# Substitutions in a minibinder against a Micrococcaceae tail assembly chaperone

A tryptophan stands out in the modelled binding site of this Micrococcaceae tail assembly chaperone, set among nonpolar helical residues and flanked by an acidic loop. The starting design, a 78-residue minibinder, faced it mainly with its first and third helices. All structures were predicted, and each binding outcome was computed from them rather than measured.

Target sequence: MSAIKLSDLQKGAEEKYPDFEIELEDGKTIAFQPILRLDKKGRKAVVAALDIQKRSKSAEGEESDEDWTDVFADAFRLTARTPAAFTAVRKWAGEDMTRWAFLFDQYQEKTNAGEA

Starting design: SDKKQYAQIVLLLAVASFLIGYLKGSISPETQKKLDEIRDILKRLKKKYEEEGKFSAEDLKEKRKALKELIEIFKEAQ

Predicted structure:
């Protein structure tokens, strides 16, 4: 195999970890940064925000119907490129945990956090 | 409701996936294997709901076990 160009490696890396972008109805685009592209402090903050133990009152895990929207919201807030991006998503999802789950599912798929 | 259970599973899967990437190389092989197993269980449960629209009692048992194990890994990682 011939040598791989550095530009091809750079392009491949950037395409593997793209932003999660949402086009709003008014045509504006908001964006959320892949966790792996955050600096170390930002990645640690997101992982800390996802600490289910601190946020769950039912660690016993019986048929928990707990609302974890704050967990989703905090993680999304920390990845938002702008505060306005988070405000838009928070307004759309509100306290609907299934909307937050859909957003997270799309975020994971689009940012391809190292998984294929 | 099963919708809320599904949303919880999506979050747990995201947490497990993030920890796999974040903790790579800094946790024991045993903990890494357990984290991979948790992710696989959560993926299966997520797919089941997407295809069938419901969970059995056994499915929710598996979700609860995955949650407990994930919490323990969080404790060890912090």
């Amino acid at each position: 195999m011939s040598a791989i160009k550095l530009s091809d490696l750079q392009k491949g890396a950037e395409e593997k970890y793209p932003d999660f972008e949402i086009e709003l109805e008014d045509g504006k685009t908001i964006a959320f940064q892949p966790i792996l592209r955050l600096d170390k402090k930002g990645r640690k903050a997101v992982v800390a925000a996802l600490d289910i133990q601190k946020r769950s009152k039912s660690a016993e895990g019986e048929e928990s119907d707990e609302d974890w929207t704050d967990v989703f919201a905090d993680a999304f807030r920390l990845t938002a490129r702008t505060p306005a991006a988070f405000t838009a998503v928070r307004k759309w999802a509100g306290e609907d945990m299934t909307r937050w789950a859909f957003l997270f599912d799309q975020y994971q798929e689009k940012t391809n956090a190292g998984e294929a | 409701s099963d919708k809320k259970q599904y949303a919880q599973i999506v979050l747990l899967l995201a947490v497990a996936s993030f920890l796999i990437g974040y903790l790579k190389g800094s946790i024991s092989p045993e903990t890494q294997k357990k984290l991979d197993e948790i992710r696989d269980i959560l993926k299966r449960l997520k797919k089941k709901y997407e295809e069938e629209g419901k969970f059995s009692a056994e499915d929710l048992k598996e979700k609860r076990k995955a949650l407990k194990e994930l919490i323990e890994i969080f404790k060890e990682a912090q």

Each step applied substitutions to the best binder so far, called the working design.

## Step 1: Leu60Arg and Lys75Thr

In binder helix 3, Leu60 had no steady partner and Lys75 lay against target Gln53. With arginine and threonine in their places, computed binding held level, and the working design stayed as it was. Arg60 formed a salt bridge with target Glu63, and Thr75 a hydrogen bond to Gln53. Such polar contacts may only repay the cost of displacing water.

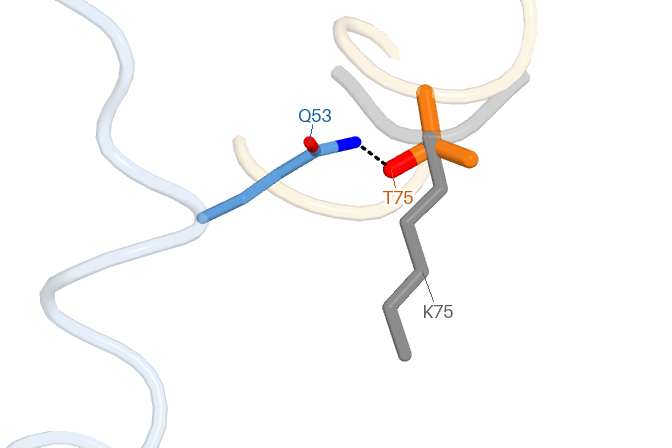
Lys75Thr beside target Gln53, with the old side chain gray, the new one orange and the target blue. Here and below, any dashes link polar atoms that lie close in one sampled model; the discussion ignores those that don't recur across predictions.

## Step 2: Leu12Arg and Lys63Ala

Leu12, in binder helix 1, rested on target Trp68, while Lys63 in helix 3 had no lasting contact. The variant was far less likely to bind, by the model. No reliable pose emerged, but burying a charge beside the tryptophan was a plausible cause.

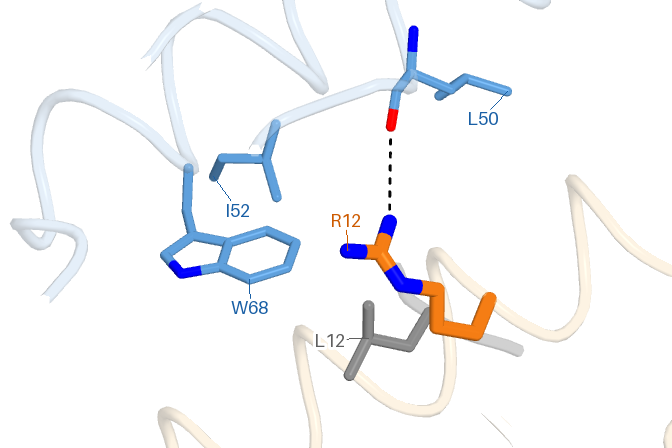
Leu12Arg with target Leu50, Ile52 and Trp68.

## Step 3: Gln8Phe, Arg64Val and Phe74Met

Binder Gln8 hydrogen-bonded to the target's Glu66 backbone and touched Trp68 and Met97. In helix 3, Arg64 met target Gly61, and Phe74 covered target Val47, Leu50 and Asp51. Computed binding went down. Phe8 kept only Trp68, Met74 kept only Asp51, and Val64 merely grazed the loop, so the cost may have been spread over several positions.

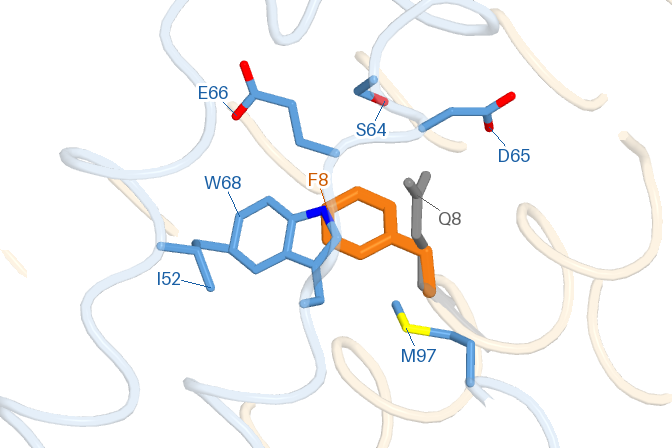
Gln8Phe with target Glu66, Trp68 and Met97.

## Step 4: Gln8Met, Lys46Val and Ile71Ala

Besides Gln8 with its backbone bond, this step replaced Lys46 of helix 2, paired with target Asp105, and Ile71 of helix 3, which leaned on target Gln53. The model rated binding less likely and could not place the binder with confidence. None of the new side chains could supply the old polar bonds, which may have mattered.

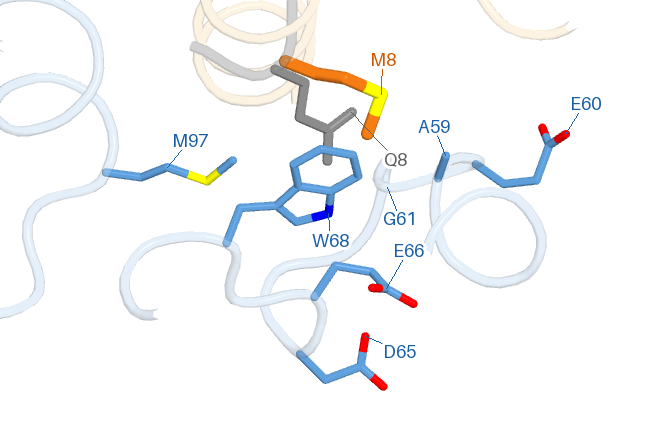
Gln8Met with target Asp65, Glu66, Trp68 and Met97.

## Step 5: Leu12Trp and Gln78Lys

Tryptophan replaced Leu12 against target Trp68, and lysine replaced the terminal Gln78, which hydrogen-bonded to target Asp51. The result was a drop in computed binding. Trp12 added target Ile52 and Lys78 made a salt bridge to Asp51, although binder Ile71 left target Gln53. These contacts did not clearly explain the drop.

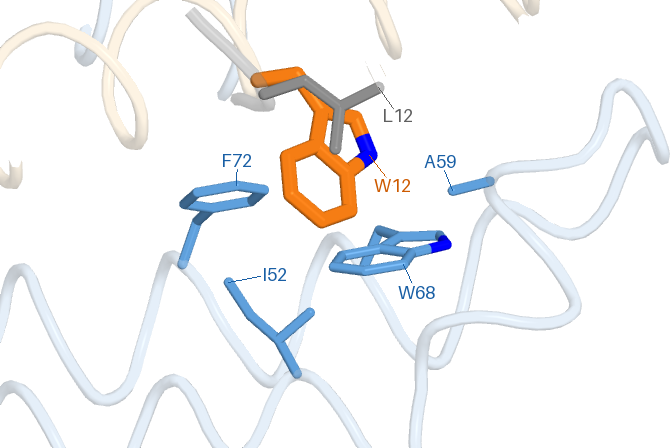
Leu12Trp with target Ile52, Trp68 and Phe72.

## Step 6: Arg64Gln, Phe74Tyr and Lys75Asn

Along binder helix 3, Arg64 touched target Gly61, Phe74 the patch around target Val47, and Lys75 target Gln53. Computed binding was about unchanged, and the substitutions were not kept. Gln64 hydrogen-bonded to the target's Ala59 backbone and Asn75 to Gln53, while Tyr74 lay on target Val47 and Ile52. Another aromatic ring seemed acceptable at position 74.

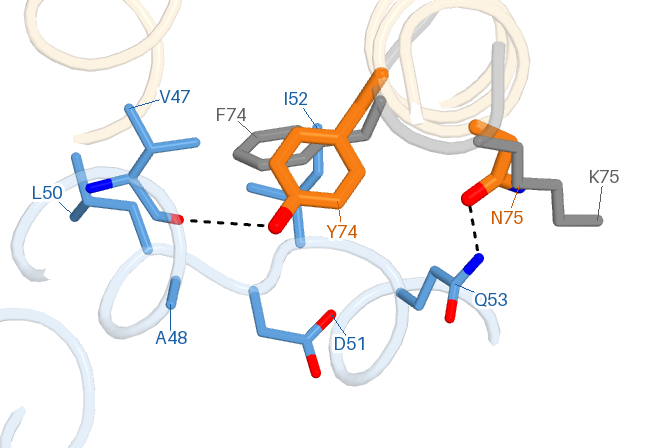
Phe74Tyr and Lys75Asn with target Val47, Ile52 and Gln53.

## Step 7: Leu12His and Ser17Thr

In helix 1, Leu12 sat on target Trp68 and Ser17 just reached target Gln108. By the model, this pair made binding less likely. The binder shifted: His12 touched target Ile52 and Trp68, Thr17 stayed marginal, and Lys4 lost target Asp65. A polar ring may have suited the nonpolar surface less than leucine did.

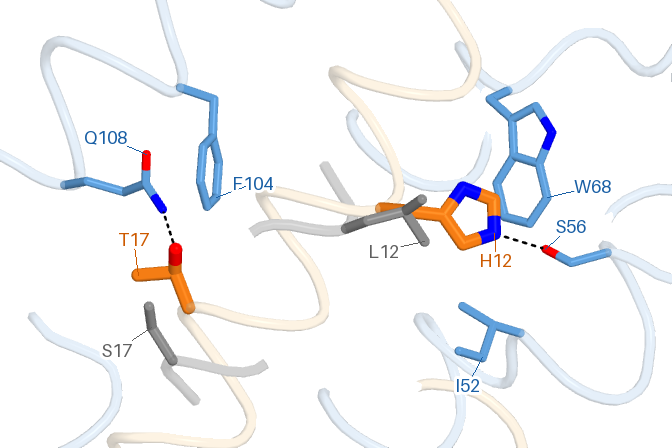
Leu12His and Ser17Thr with target Ile52, Trp68 and Gln108.

## Step 8: Ala7Glu, Gly21Arg and Tyr22Phe

Early in helix 1, Ala7 touched target Met97. At its far end, Gly21 had no partner and Tyr22 lay against target Arg43, Lys44 and Val47. Computed binding went up, and this became the working design.

In a shifted pose, Glu7 retained Met97, Arg21 reached target Gln108, and Phe22 settled on target Ile35, Leu36 and Val47. Binder Arg64 gained a salt bridge to target Glu63, while Lys46 lost its bridge to Asp105. Shedding the hydroxyl may have let the ring enter more nonpolar surroundings, though no substitution was tested alone.

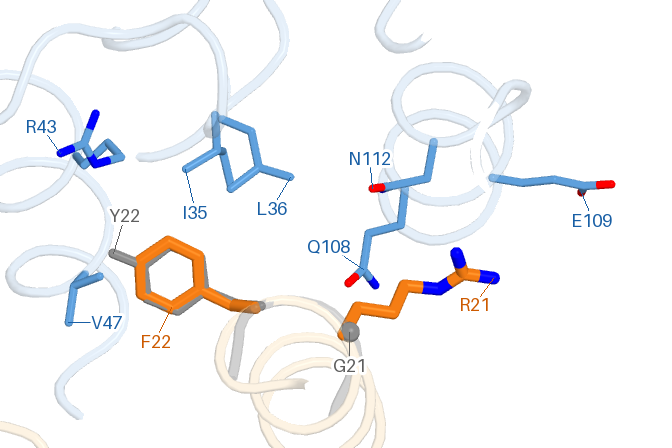
Tyr22Phe and Gly21Arg with target Ile35, Leu36, Val47 and Gln108, the old binder laid onto the new pose.

## Step 9: Leu11Met, Ala14Ser and Phe74Leu

Binder Leu11 nestled among target Ile52, Trp68, Val71 and Phe72. Ala14 met target Phe72 and Phe104, and Phe74 covered its usual patch. Computed binding fell. Met11 traded Ile52 and Val71 for target Met97, and Leu74 held only target Leu50. Poorer nonpolar fit probably outweighed Ser14's new hydrogen bonds to target Asp105 and Gln108.

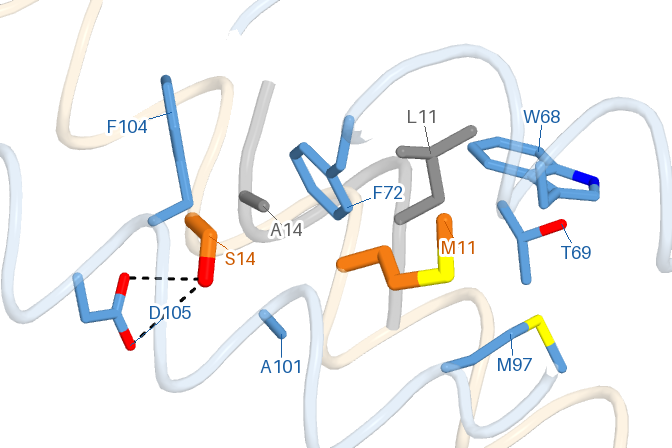
Leu11Met and Ala14Ser with target Trp68, Phe72, Met97 and Asp105.

## Step 10: Glu7Pro, Leu67Phe and Phe74Leu

Glu7 touched target Met97, Leu67 in helix 3 brushed target Ile52, and Phe74 spanned target Val47, Leu50 and Asp51. The model found this variant much less likely to bind. Phe67 reached target Ile52, Gly61 and Glu63 in an altered pose, but Leu74 hardly met its patch, and hydrogen bonds to target Ser64 and Asp65 vanished. Pro7 touched target Met97 and Thr98 yet, lacking a backbone NH, may have disturbed helix 1.

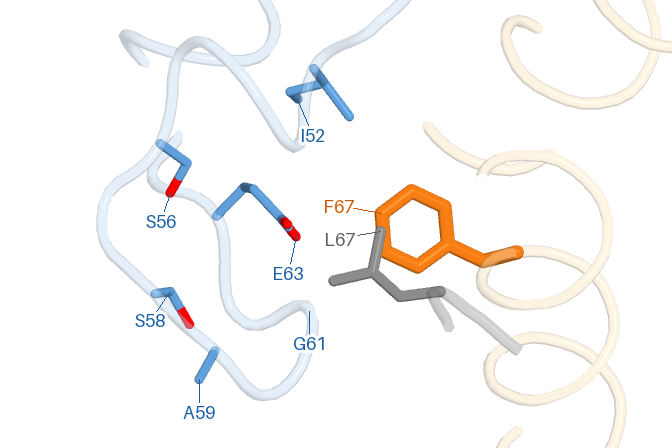
Leu67Phe with target Ile52, Gly61 and Glu63.

## Step 11: Glu7Arg and Lys75Arg

Arginines replaced Glu7, on target Met97, and Lys75, in glancing contact with target Gln53. Computed binding went down steeply. Both contacts persisted, but binder Ser1 and Gln5 lost their bonds to the target loop, and Leu11 lost target Ile52. Charge reversal at position 7 may have unsettled helix 1, though its own contacts did not show why.

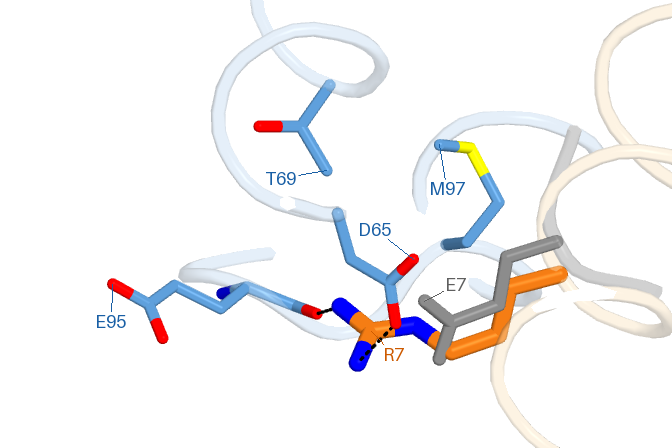
Glu7Arg with target Asp65, Glu95 and Met97.

## Step 12: Lys4Arg, Ala57Glu and Phe74Leu

Binder Lys4 lay against target Asp65, Ala57 had no steady contact, and Phe74 covered the patch around target Leu50. Binding became far less likely in the model, which gave no dependable pose. Losing the ring at 74 was a recurring suspect, but the other substitutions could not be cleared.

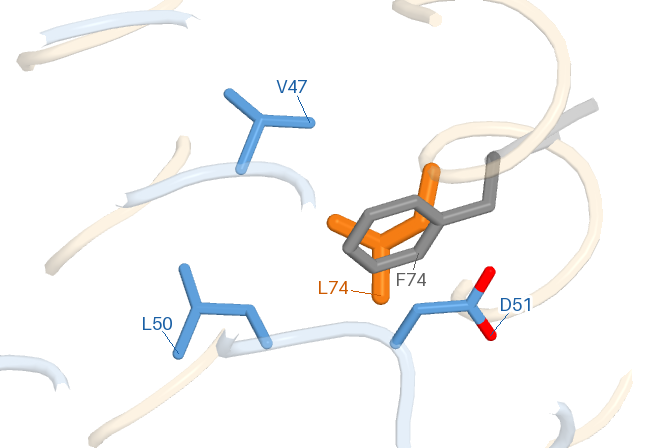
Phe74Leu with target Val47, Leu50 and Asp51.

## Step 13: Leu11Phe, Phe18Lys and Lys75Asn

Leu11 filled the pocket beside target Trp68, Phe18 in helix 1 lay among target Ile35, Val47, Leu50 and Phe104, and Lys75 skimmed target Gln53. Computed binding plunged, leaving the pose uncertain. Crowding at 11 and a buried charge at 18 were the likelier causes, since Lys75Asn had been tolerated in step 6.

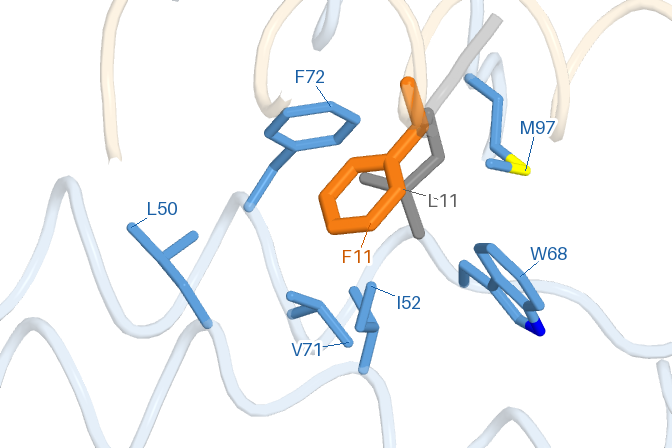
Leu11Phe with target Ile52, Trp68, Val71 and Phe72.

## Step 14: Gln8Phe and Leu67Phe

Gln8 touched target Trp68 and bonded to the backbone of target Ser64 and Glu66, while Leu67 only grazed target Ile52. The two phenylalanines made binding more likely, by the model, and both entered the working design.

Phe8 lay against target Ile52, Gly61 and Trp68, and Phe67 against target Ile52 and Glu60. Broader packing apparently outweighed the lost hydrogen bonds. Each substitution had appeared in a poorer variant, in steps 3 and 10, so either the rings worked together or their earlier companions had masked a benefit.

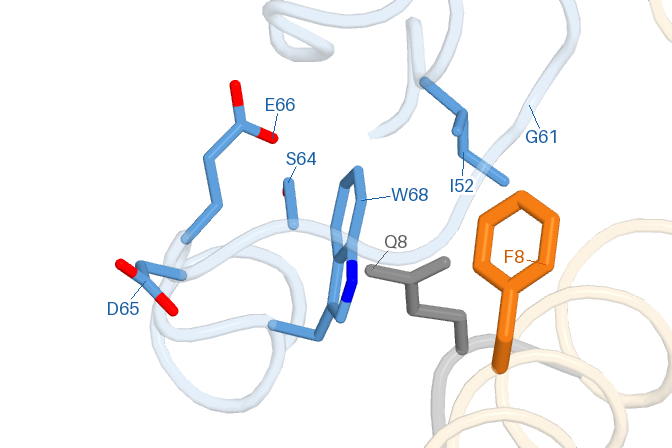
Gln8Phe with target Ile52, Gly61 and Trp68.

## Step 15: Leu11Met, Leu23Phe and Phe74Leu

Leu11 still sat beside target Trp68 and Phe74 on target Val47, Leu50 and Asp51, whereas Leu23 had no regular partner. A large fall in computed binding followed. No trustworthy pose was available, but the substitutions shared with step 9 again suggested a poorer fit at 11, 74 or both.

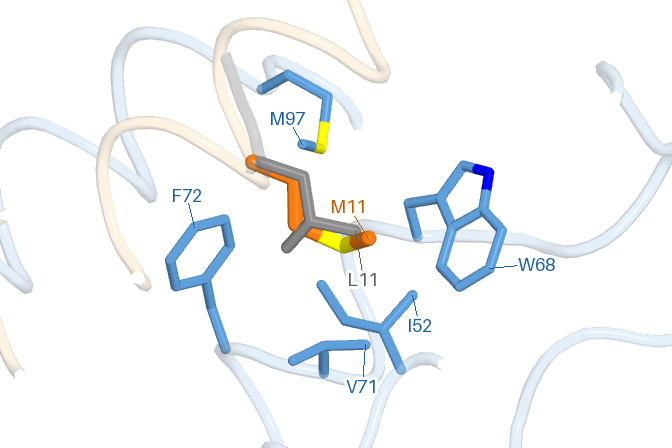
Leu11Met, laid onto the earlier pose, with target Ile52, Trp68, Val71 and Phe72.

## Step 16: Arg21Phe, Phe67Met and Phe74Gly

Arg21 now paired with target Asp105 and touched Gln108, Phe67 met target Ile52 and Glu60, and Phe74 held its patch. By the model, the variant was much less likely to bind. Phe21 found target Ile35, Leu36 and Ala113, but Met67 and Gly74 had no steady contacts. The new packing probably could not replace a salt bridge and both helix 3 rings.

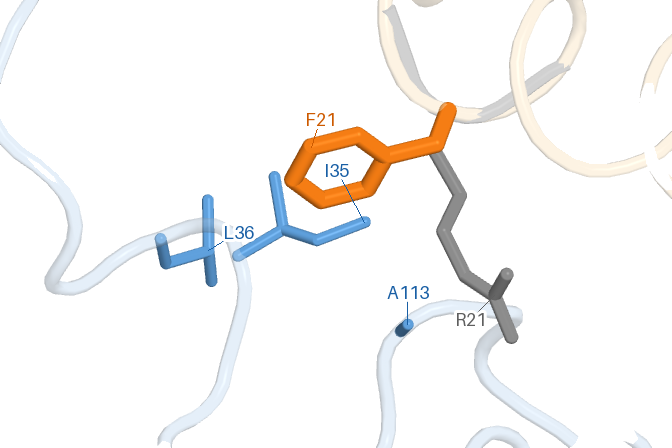
Arg21Phe with target Ile35, Leu36 and Ala113, the old binder laid onto the new pose.

## Step 17: Lys4Pro, Glu7Gln and Leu12Phe

In helix 1, Lys4 no longer had a partner, Glu7 touched target Met97, and Leu12 brushed target Ile52. Computed binding dropped sharply, and the binder's placement was unresolved. A helical proline, the lost negative charge or a rigid ring at 12 could each have contributed.

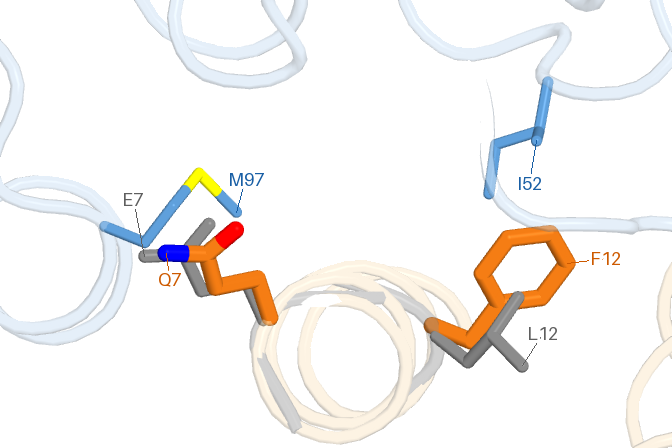
Glu7Gln and Leu12Phe, laid onto the earlier pose, with target Ile52 and Met97.

## Step 18: Leu12Met, Ala14Ser and Ser17Arg

Leu12 and Ser17 lightly touched target Ile52 and Gln108, respectively, and Ala14 rested on target Phe72 and Phe104. Computed binding rose, and all three substitutions were carried forward. Arg17 formed a salt bridge with target Asp105, while Met12 stayed peripheral and Ser14 kept Phe72. The added charge pair was the likeliest reason, although it was not isolated.

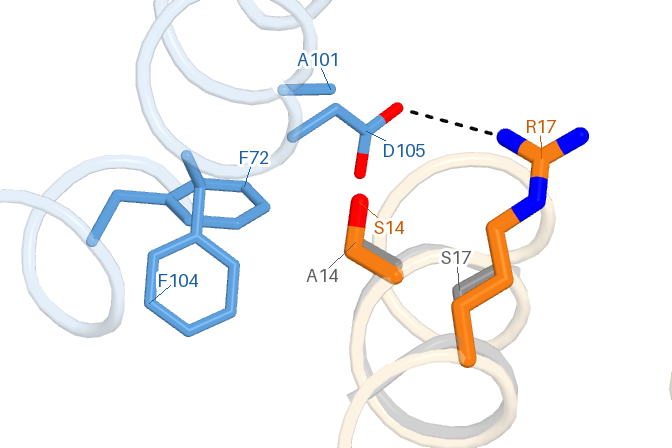
Ala14Ser and Ser17Arg with target Phe72, Phe104 and Asp105.

## Step 19: Arg17Lys and Phe74Glu

Lysine replaced Arg17 opposite target Asp105, and glutamate replaced Phe74 on target Val47, Leu50 and Asp51. This design was less likely to bind, by the model. Lys17 preserved the salt bridge, but Glu74 gave up the packing and put a negative charge near Asp51, which probably explained the decline.

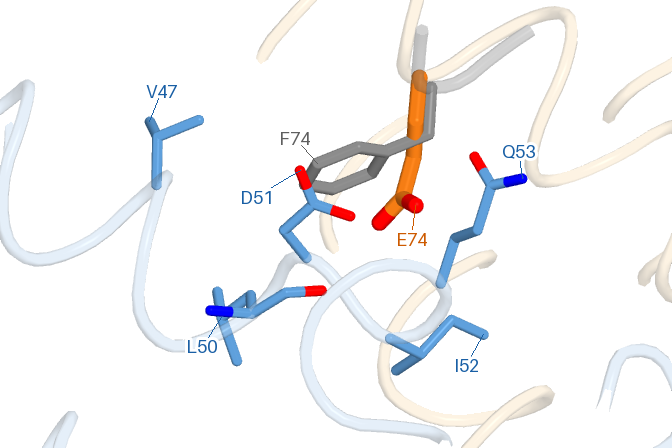
Phe74Glu with target Val47, Leu50 and Asp51.

## The final design and the target's preferences

The design from step 18 was the best, with computed binding far above the start and a confidently predicted interface. It carried Ala7Glu, Gln8Phe, Leu12Met, Ala14Ser, Ser17Arg, Gly21Arg, Tyr22Phe and Leu67Phe.

Final sequence: SDKKQYEFIVLMLSVARFLIRFLKGSISPETQKKLDEIRDILKRLKKKYEEEGKFSAEDLKEKRKAFKELIEIFKEAQ

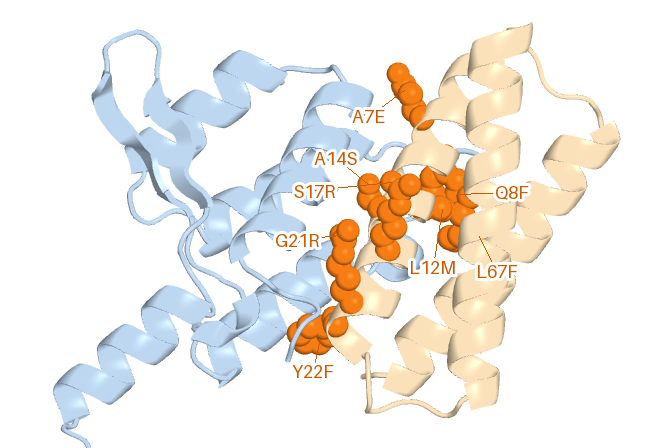
The final complex, with the target pale blue, the binder pale orange and the substituted side chains as orange spheres.

The predictions favored a nonpolar core on binder helix 1: leucine at 11 beside target Trp68 and Phe72, a small residue at 14, and phenylalanines at 18 and 22 near target Val47. They also favored paired phenylalanines at 8 and 67 against the target's Trp68, Ile52 and adjoining loop, and an aromatic ring at 74 over the Val47 patch. At the rim, they preferred glutamate at 7 and arginines at 17 and 21, facing target Asp105 and Gln108.

Because substitutions came in groups, the choices to avoid were inferred. The predictions disfavored proline in helix 1, methionine or phenylalanine at 11, arginine or a ring at 12, lysine at 18, and every nonaromatic residue tried at 74.